# Mutations in a nanobody designed against a bacterial pseudouridine synthase

The starting design is a 123-residue nanobody (VHH) that sits across strands and neighbouring loops of a bacterial pseudouridine synthase, using all three of its complementarity-determining regions (CDRs).

Target sequence: MTQPFSKKKPARKPAKSNGFFAKPRKKPQRPSRVASKPKEVKDPIIVLFNKPFDVLCQFTDEQGRKTLKDFIPIQEVYAAGRLDRDSEGLLLLTNDGKLQAQITEPKKKTFKTYWVQVEGAPSETDLEKLRTGVELKDGLTLPAKVNIMSNPAVWPRNPPIRERANIPTTWLTIEICEGRNRQVRRMTANIGFPTLRLIRYKIGQWSLDDLPNGQYRKLDMGGKNG

Starting nanobody sequence: QVQLQESGGGLVQAGGSLRLSCAASERISSFIRMGWFRQAPGREREFLAQINHFTGTTYYAESVKDRTTISRDNAKNTVYLEMNNLNADDTGIYFCAASRSIRRLSLETVDYWGQGTQVTVSS

Modelled complex:
């Protein structure tokens, strides 16, 4: 019998920064890191990856779980954003800290499109709650675009979702500009239609189009600055 | 059952234009993409154009891209094909297609076909 554990993450970690950082300037190289500008990269790239279910959004794992290393042979790229282990779909990676910062910048409010399989059959009235905003523990959600979609012809999830007899499932599109922890799952649960499967289809201008599950596509970003 | 109904075919003079419509029995936002193919006599259906509902992105076959436009009207559940500067090689049956796949439209990825509408280009 395992004891209950009450490990709750604190809502936010207090910044223990005491203001000792060096002020911004043209930086000489330093062996230790206080704060540094992203390194300029001669050949910047963006990698689009269609992440399978149950793949860690990191390149190493001492416990032997599946990671990005099992799928992406490209050297010196790192994730630009996150996608939960139990979520599928679009993950962006880059070798360029400037691109990473641009992609993940919260103030840009980049829209993301999710394809969501929920348990049940939400009505348009139920969906309108998502569109106008729902109260989560970390505050009211921003307006979202929400529609019912036909079952997409996507790859099977392994393992399959748990389906209960006599309860239908419904696919939705949900487009949001926030990235709160497990936000789409919490939103659908809040209105009574728990998420069974979650696929991030689109981040800003990038999508899963022509990108099979477990595959990646490299985009060279070099040279053309307008 | 999803039904796609093409209209706007018929006889067109060389150098003229065509504008085809495809009305869907479901909301076109239910599909990932819709598009157009054509079939000349004795030939295999060939891809002409597609539009992705979620991105708005269009893609055209190289042979026709400089004179072809695909567009949509979500309120009417309709996708349109416009093609200019027609010639005899444009004669054939034009088919609307819809797909629920993330892959580009092809003979393998199309889920639903219309019945087709004949376009005949005369000189």
């Amino acid at each position: 019998m395992t004891q209950p554990f009450s490990k709750k993450k604190p809502a936010r970690k207090p910044a223990k920064s005491n203001g000792f950082f060096a002020k911004p300037r043209k930086k000489p190289q330093r062996p230790s890191r206080v704060a540094s500008k992203p390194k300029e990269v001669k050949d910047p790239i963006i990698v689009l990856f269609n992440k399978p279910f149950d793949v860690l959004c990191q390149f190493t794992d001492e416990q032997g779980r599946k990671t990005l290393k099992d799928f992406i042979p490209i050297q010196e790229v790192y994730a630009a954003g996150r996608l939960d282990r139990d979520s599928e779909g679009l993950l962006l990676l880059t070798n360029d800290g400037k691109l990473q910062a641009q992609i993940t910048e919260p103030k840009k409010k980049t829209f993301k499109t999710y394809w969501v399989q929920v348990e049940g059959a939400p009505s348009e009235t139920d969906l309108e709650k998502l569109r106008t905003g729902v109260e989560l523990k970390d505050g009211l959600t921003l307006p979202a675009k929400v529609n019912i979609m036909s079952n997409p012809a996507v790859w099977p999830r392994n393992p399959p979702i748990r389906e209960r007899a006599n309860i239908p499932t419904t696919w939705l599109t949900i487009e949001i500009c926030e990235g709160r922890n497990r936000q789409v799952r919490r939103m659908t649960a809040n209105i009574g239609f728990p998420t069974l499967r979650l696929i991030r289809y689109k981040i800003g201008q990038w999508s899963l189009d022509d990108l099979p599950n477990g595959q990646y596509r490299k985009l060279d970003m070099g040279g053309k600055n307008g | 059952q999803v039904q796609l109904q093409e209209s706007g075919g018929g006889l067109v003079q060389a150098g003229g234009s065509l504008r085809l419509s495809c009305a869907a029995s479901e909301r076109i936002s239910s599909f990932i993409r819709m598009g157009w193919f054509r079939q000349a006599p004795g030939r295999e259906r060939e891809f002409l154009a597609q539009i992705n509902h979620f991105t708005g992105t269009t893609y055209y076959a190289e042979s026709v891209k400089d004179r072809t436009t695909i567009s949509r009207d979500n309120a009417k559940n309709t996708v349109y094909l416009e093609m200019n500067n027609l010639n005899a090689d444009d004669t054939g049956i034009y088919f609307c297609a819809a797909s629920r796949s993330i892959r580009r439209l092809s003979l393998e990825t199309v889920d639903y076909w219309g019945q087709g509408t004949q376009v005949t280009v005369s000189s």

Residues are numbered sequentially along each chain, not by an antibody scheme. All structures are modelled, so every effect on binding should be read as a prediction rather than a measurement.

Three hydrophobic binder residues, Ile32, Phe54 and Ile102, gather around target Trp115. Polar contacts lie alongside: binder Arg33 forms a salt bridge with target Asp209, binder Asn52 hydrogen-bonds to target Tyr201 and Asp209, and binder Arg104 pairs with target Asp210. The CDR3 backbone also hydrogen-bonds to the target backbone at Ala153 and Asp210.

Each mutant is built on and compared with the baseline, meaning the best design so far.

## Asn52Gln/Ile102Tyr

Asn52Gln/Ile102Tyr is predicted to be strongly deleterious, and the starting design remains the baseline. Asn52 in CDR2 bridges target Tyr201 and Asp209, while Ile102 in CDR3 rests against target Trp115 and Leu208. The mutant cannot be placed reliably on the target. Both replacements are larger and may crowd their sites, but their effects cannot be separated.

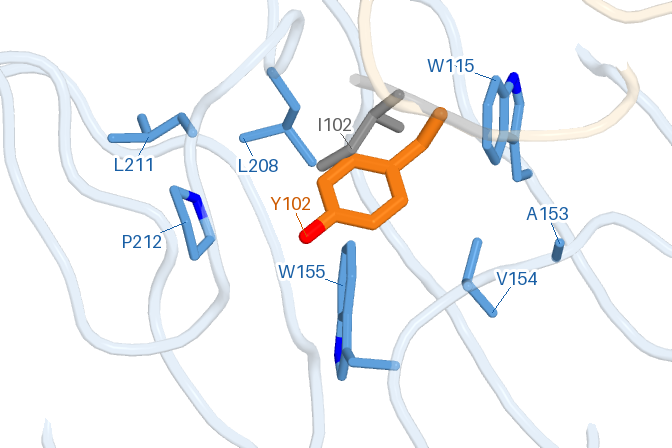
Ile102Tyr is shown near target Trp115, Trp155 and Leu208, with the old side chain in gray, the new one in orange and target residues in blue. These views use one predicted model apiece and draw its polar contacts as dashes; some don't hold up in repeat predictions, and the text doesn't count them.

## Ser29Tyr

With Ser29Tyr, the modelled interface improves. The CDR1 serine has no consistent partner, whereas tyrosine lies against Asn147 on a target strand. The ring probably spans a gap that serine cannot, adding buried surface. This mutant becomes the baseline.

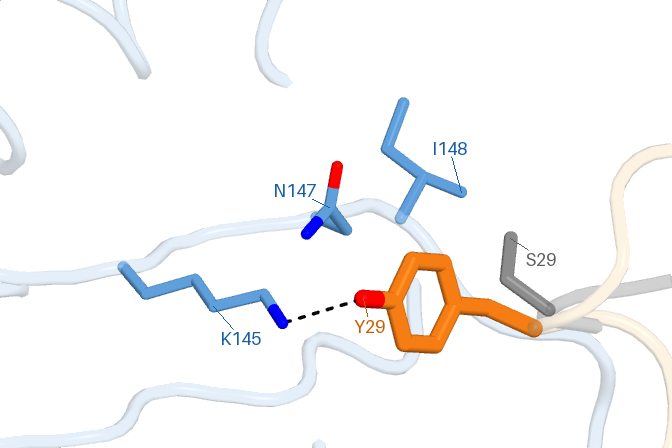
Ser29Tyr is shown with target Lys145, Asn147 and Ile148.

## Ile102Pro

Predicted affinity is much lower for Ile102Pro, which is discarded. Proline preserves the main-chain hydrogen bond to target Asp210 but loses isoleucine's contacts with target Trp115 and Leu208. Binder Phe54 picks up contact with target Met149, evidently without compensating. This suggests that position 102 needs its side-chain packing, and that the backbone bond alone is insufficient.

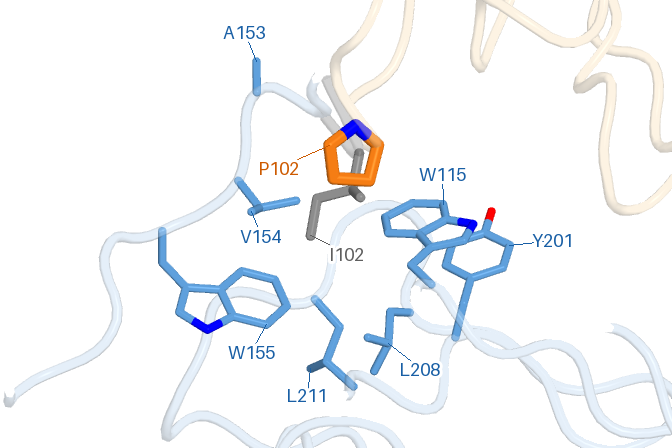
Ile102Pro is shown among target Trp115, Trp155, Tyr201 and Leu208.

## Phe54Trp/Arg100Phe

Phe54Trp/Arg100Phe is predicted to be very harmful and is not kept. In the baseline, Phe54 in CDR2 fits against target Trp115, Thr173 and Tyr201. Arg100 in CDR3 contacts target Ser150 and shares a backbone hydrogen bond with target Ala153. No dependable binding arrangement emerges for the mutant. Tryptophan may be too bulky for the phenylalanine site, although either mutation could be responsible.

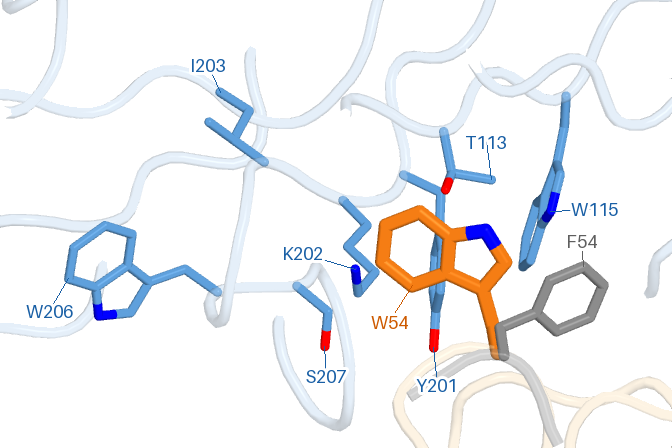
Phe54Trp is shown near target Trp115, Tyr201 and Lys202, with the mutant laid onto the earlier design's pose.

## Ile32Trp

The modelled interaction gets much weaker with Ile32Trp, so the baseline stands. Isoleucine at this CDR1 position meets target Trp115. The mutant docks differently, with its tryptophan against target Lys109, Leu142, Pro143 and Cys177 and hydrogen-bonded to the Pro143 backbone. The likely explanation is that the large ring does not fit beside Trp115. New contacts in a displaced pose need not signal a better design.

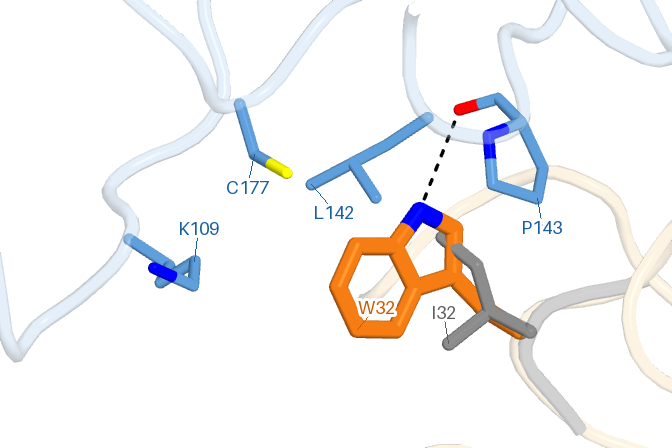
Ile32Trp is shown with target Lys109, Leu142, Pro143 and Cys177, with the old binder laid onto the new pose.

## Ile102Glu

Ile102Glu is predicted to be highly deleterious and is dropped. Isoleucine offers target Trp115 and Leu208 a nonpolar surface, and with glutamate the nanobody has no well-defined position on the target. Burying a carboxylate among hydrophobic residues is generally costly, and the nearby target Asp209 and Asp210 may add repulsion.

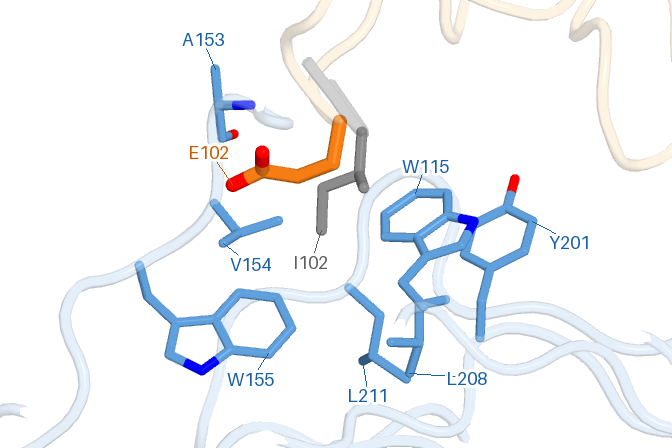
Ile102Glu is shown near target Trp115, Tyr201 and Leu208, with the mutant laid onto the earlier design's pose.

## Ile102Val

With Ile102Val, the modelled interface deteriorates sharply, and isoleucine is retained. Valine is also hydrophobic and branched, and only one carbon smaller, yet the mutant's placement is too uncertain to assign contacts. Together with proline and glutamate, it suggests that this site requires both nonpolar character and enough reach to meet target Trp115 and Leu208.

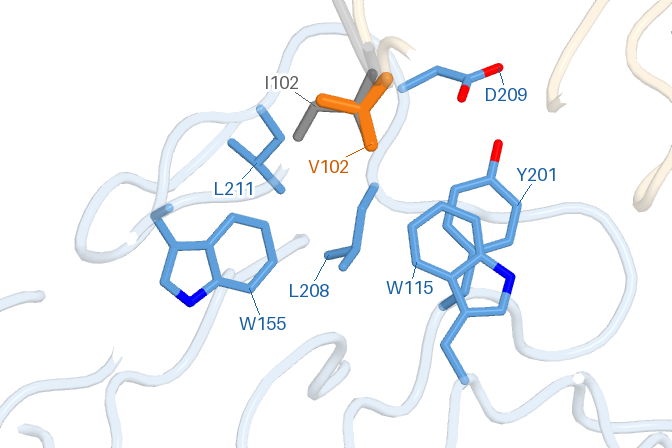
Ile102Val is shown with target Trp115, Trp155, Tyr201 and Leu208.

## Glu26Gln

Glu26Gln is predicted to be neutral and is not carried forward. Either side chain at this CDR1 position only grazes target Ser150, so the negative charge appears to matter little. Binder Phe54 gains contact with target Met149, with no evident benefit.

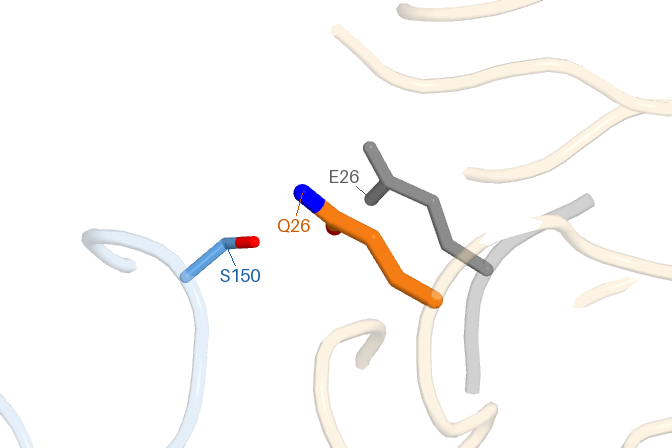
Glu26Gln is shown beside target Ser150.

## Ser101Val/Arg103Ile

For Ser101Val/Arg103Ile, predicted affinity is lower, leaving the baseline unchanged. In CDR3, position 101 remains in marginal contact with target Ala153. Arg103 only brushes target Asp210, whereas isoleucine settles against both Asp210 and Pro212, and binder Phe54 adds target Met149. These gains do not explain the loss, which cannot be assigned to either mutation alone.

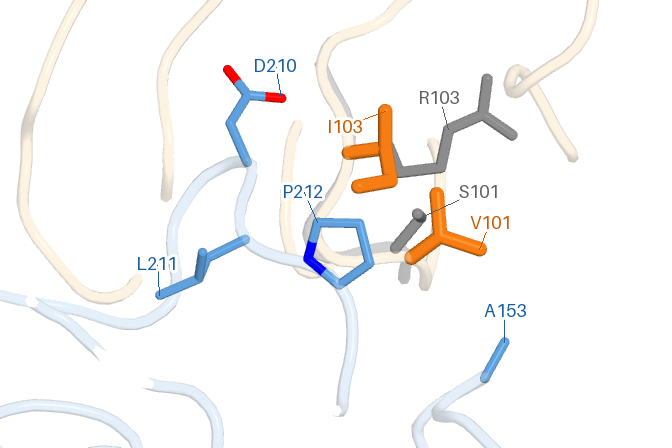
Ser101Val/Arg103Ile is shown with target Ala153, Asp210, Leu211 and Pro212.

## Ser30Arg

Predicted affinity is essentially unchanged by Ser30Arg, and serine stays. The CDR1 serine hydrogen-bonds to target Ser150. Arginine instead lies along target Ile148 and Met149 and joins Ser150 through a hydrogen bond between backbones. The exchange seems to trade one set of contacts for another of similar worth.

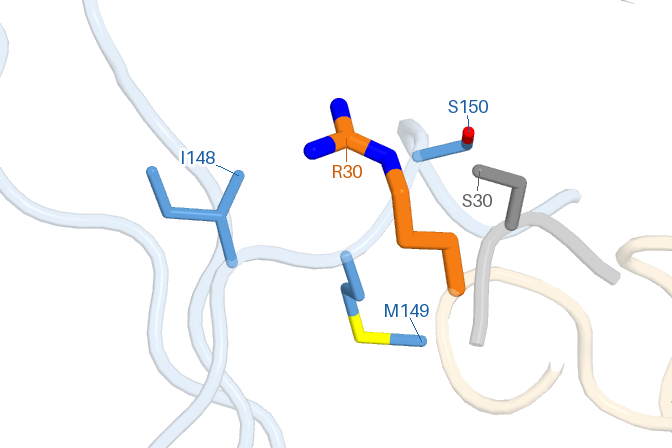
Ser30Arg is shown with target Ile148, Met149 and Ser150.

## Arg33Tyr

Arg33Tyr is predicted to be harmful and is set aside. Tyrosine at this CDR1 position still touches target Asp209 and hydrogen-bonds to it, but arginine's salt bridge is gone. A neutral donor is apparently a poorer partner for this acidic loop than a positive charge.

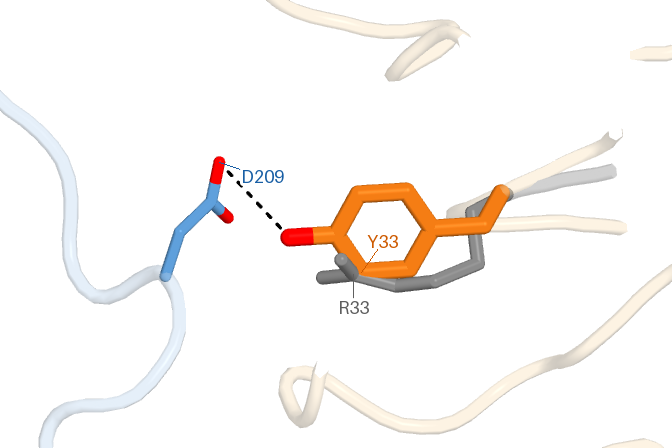
Arg33Tyr is shown beside target Asp209.

## Tyr29Leu

The modelled interaction gets weaker with Tyr29Leu, so tyrosine remains. Leucine makes only glancing contact with target Asn147, where the ring sits firmly, and an added contact between binder Phe54 and target Met149 does not make up for it. Since tyrosine outperforms both serine and leucine, its length or flat face probably matters more than hydrophobicity alone.

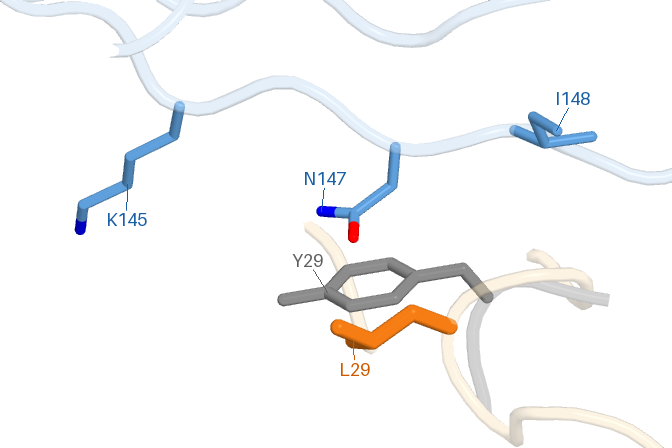
Tyr29Leu is shown with target Lys145, Asn147 and Ile148.

## Thr57Arg/Arg103Tyr

Thr57Arg/Arg103Tyr is predicted to be beneficial, and both mutations join Ser29Tyr in the baseline. Thr57 in CDR2 makes no lasting contact, whereas the longer arginine hydrogen-bonds to the backbone of target Gln205. At position 103, tyrosine replaces a faint contact with target Asp210 by covering both Asp210 and Pro212, and aromatic rings often pair well with proline.

Neither mutation can be credited alone. Isoleucine reaches the same two target residues in the unfavorable Ser101Val/Arg103Ile mutant, so those contacts do not guarantee a gain.

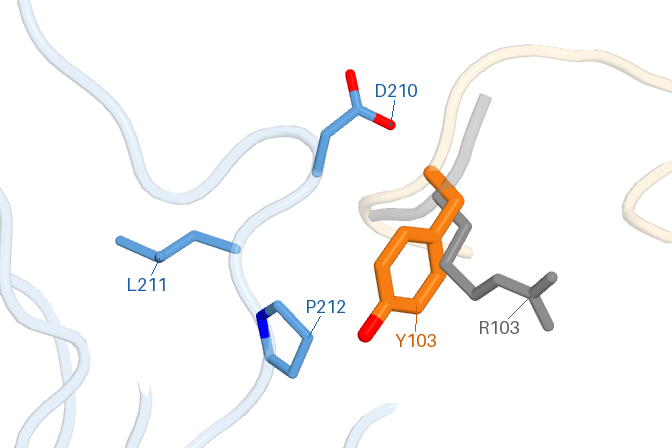
Arg103Tyr is shown with target Asp210, Leu211 and Pro212.

## Ile32Val

Predicted affinity is higher with Ile32Val, which enters the baseline. Valine keeps isoleucine's contact with target Trp115, and the differences appear elsewhere. Binder Arg27 gains a salt bridge with target Glu124, binder Ile102 recovers contact with target Leu208, and binder Arg100 loses a hydrogen bond to the backbone of target Asn151. The smaller side chain may let the loops settle more favorably, consistent with the limited room implied by Ile32Trp.

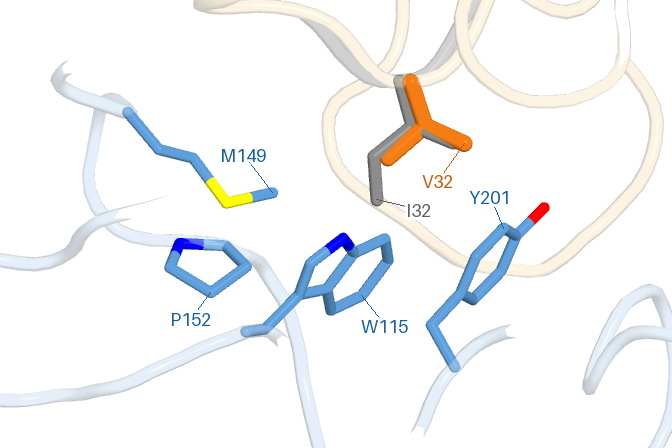
Ile32Val is shown with target Trp115, Met149, Pro152 and Tyr201.

## Ser29Tyr/Ile32Val/Thr57Arg/Arg103Tyr

The best design overall combines these four mutations. Its modelled interaction is much stronger than that of the starting design, and its interface is predicted with confidence.

Final nanobody sequence: QVQLQESGGGLVQAGGSLRLSCAASERIYSFVRMGWFRQAPGREREFLAQINHFTGRTYYAESVKDRTTISRDNAKNTVYLEMNNLNADDTGIYFCAASRSIYRLSLETVDYWGQGTQVTVSS

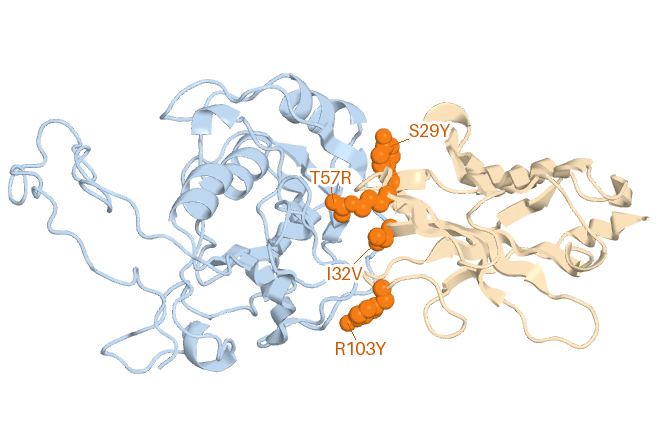
The final complex is shown with the target in pale blue, the binder in pale orange and the Ser29Tyr/Ile32Val/Thr57Arg/Arg103Tyr side chains as orange spheres.

## What the predictions favor

The predictions favor a closely fitted hydrophobic cluster around target Trp115, made of binder Ile102, Phe54 and a small branched residue at position 32, preferably valine. Beside it, they favor positive charge facing the target's acidic loop, with binder Arg33 at Asp209 and binder Arg104 at Asp210, while binder Asn52 links target Tyr201 and Asp209. Support for Asn52, Phe54 and Arg104 rests mainly on their contacts, since none is mutated alone.

Around the edge, the models prefer side chains that reach further onto the target: tyrosine at position 29 for target Asn147 and, as a pair, arginine at 57 and tyrosine at 103 for target Gln205, Asp210 and Pro212. Binder positions 26 and 30 each tolerate the one replacement tried.

The predictions argue against bulk at binder position 32, against shortening Ile102 or replacing it with proline or an acid, against removing the charge of Arg33, and against giving up the ring of Tyr29.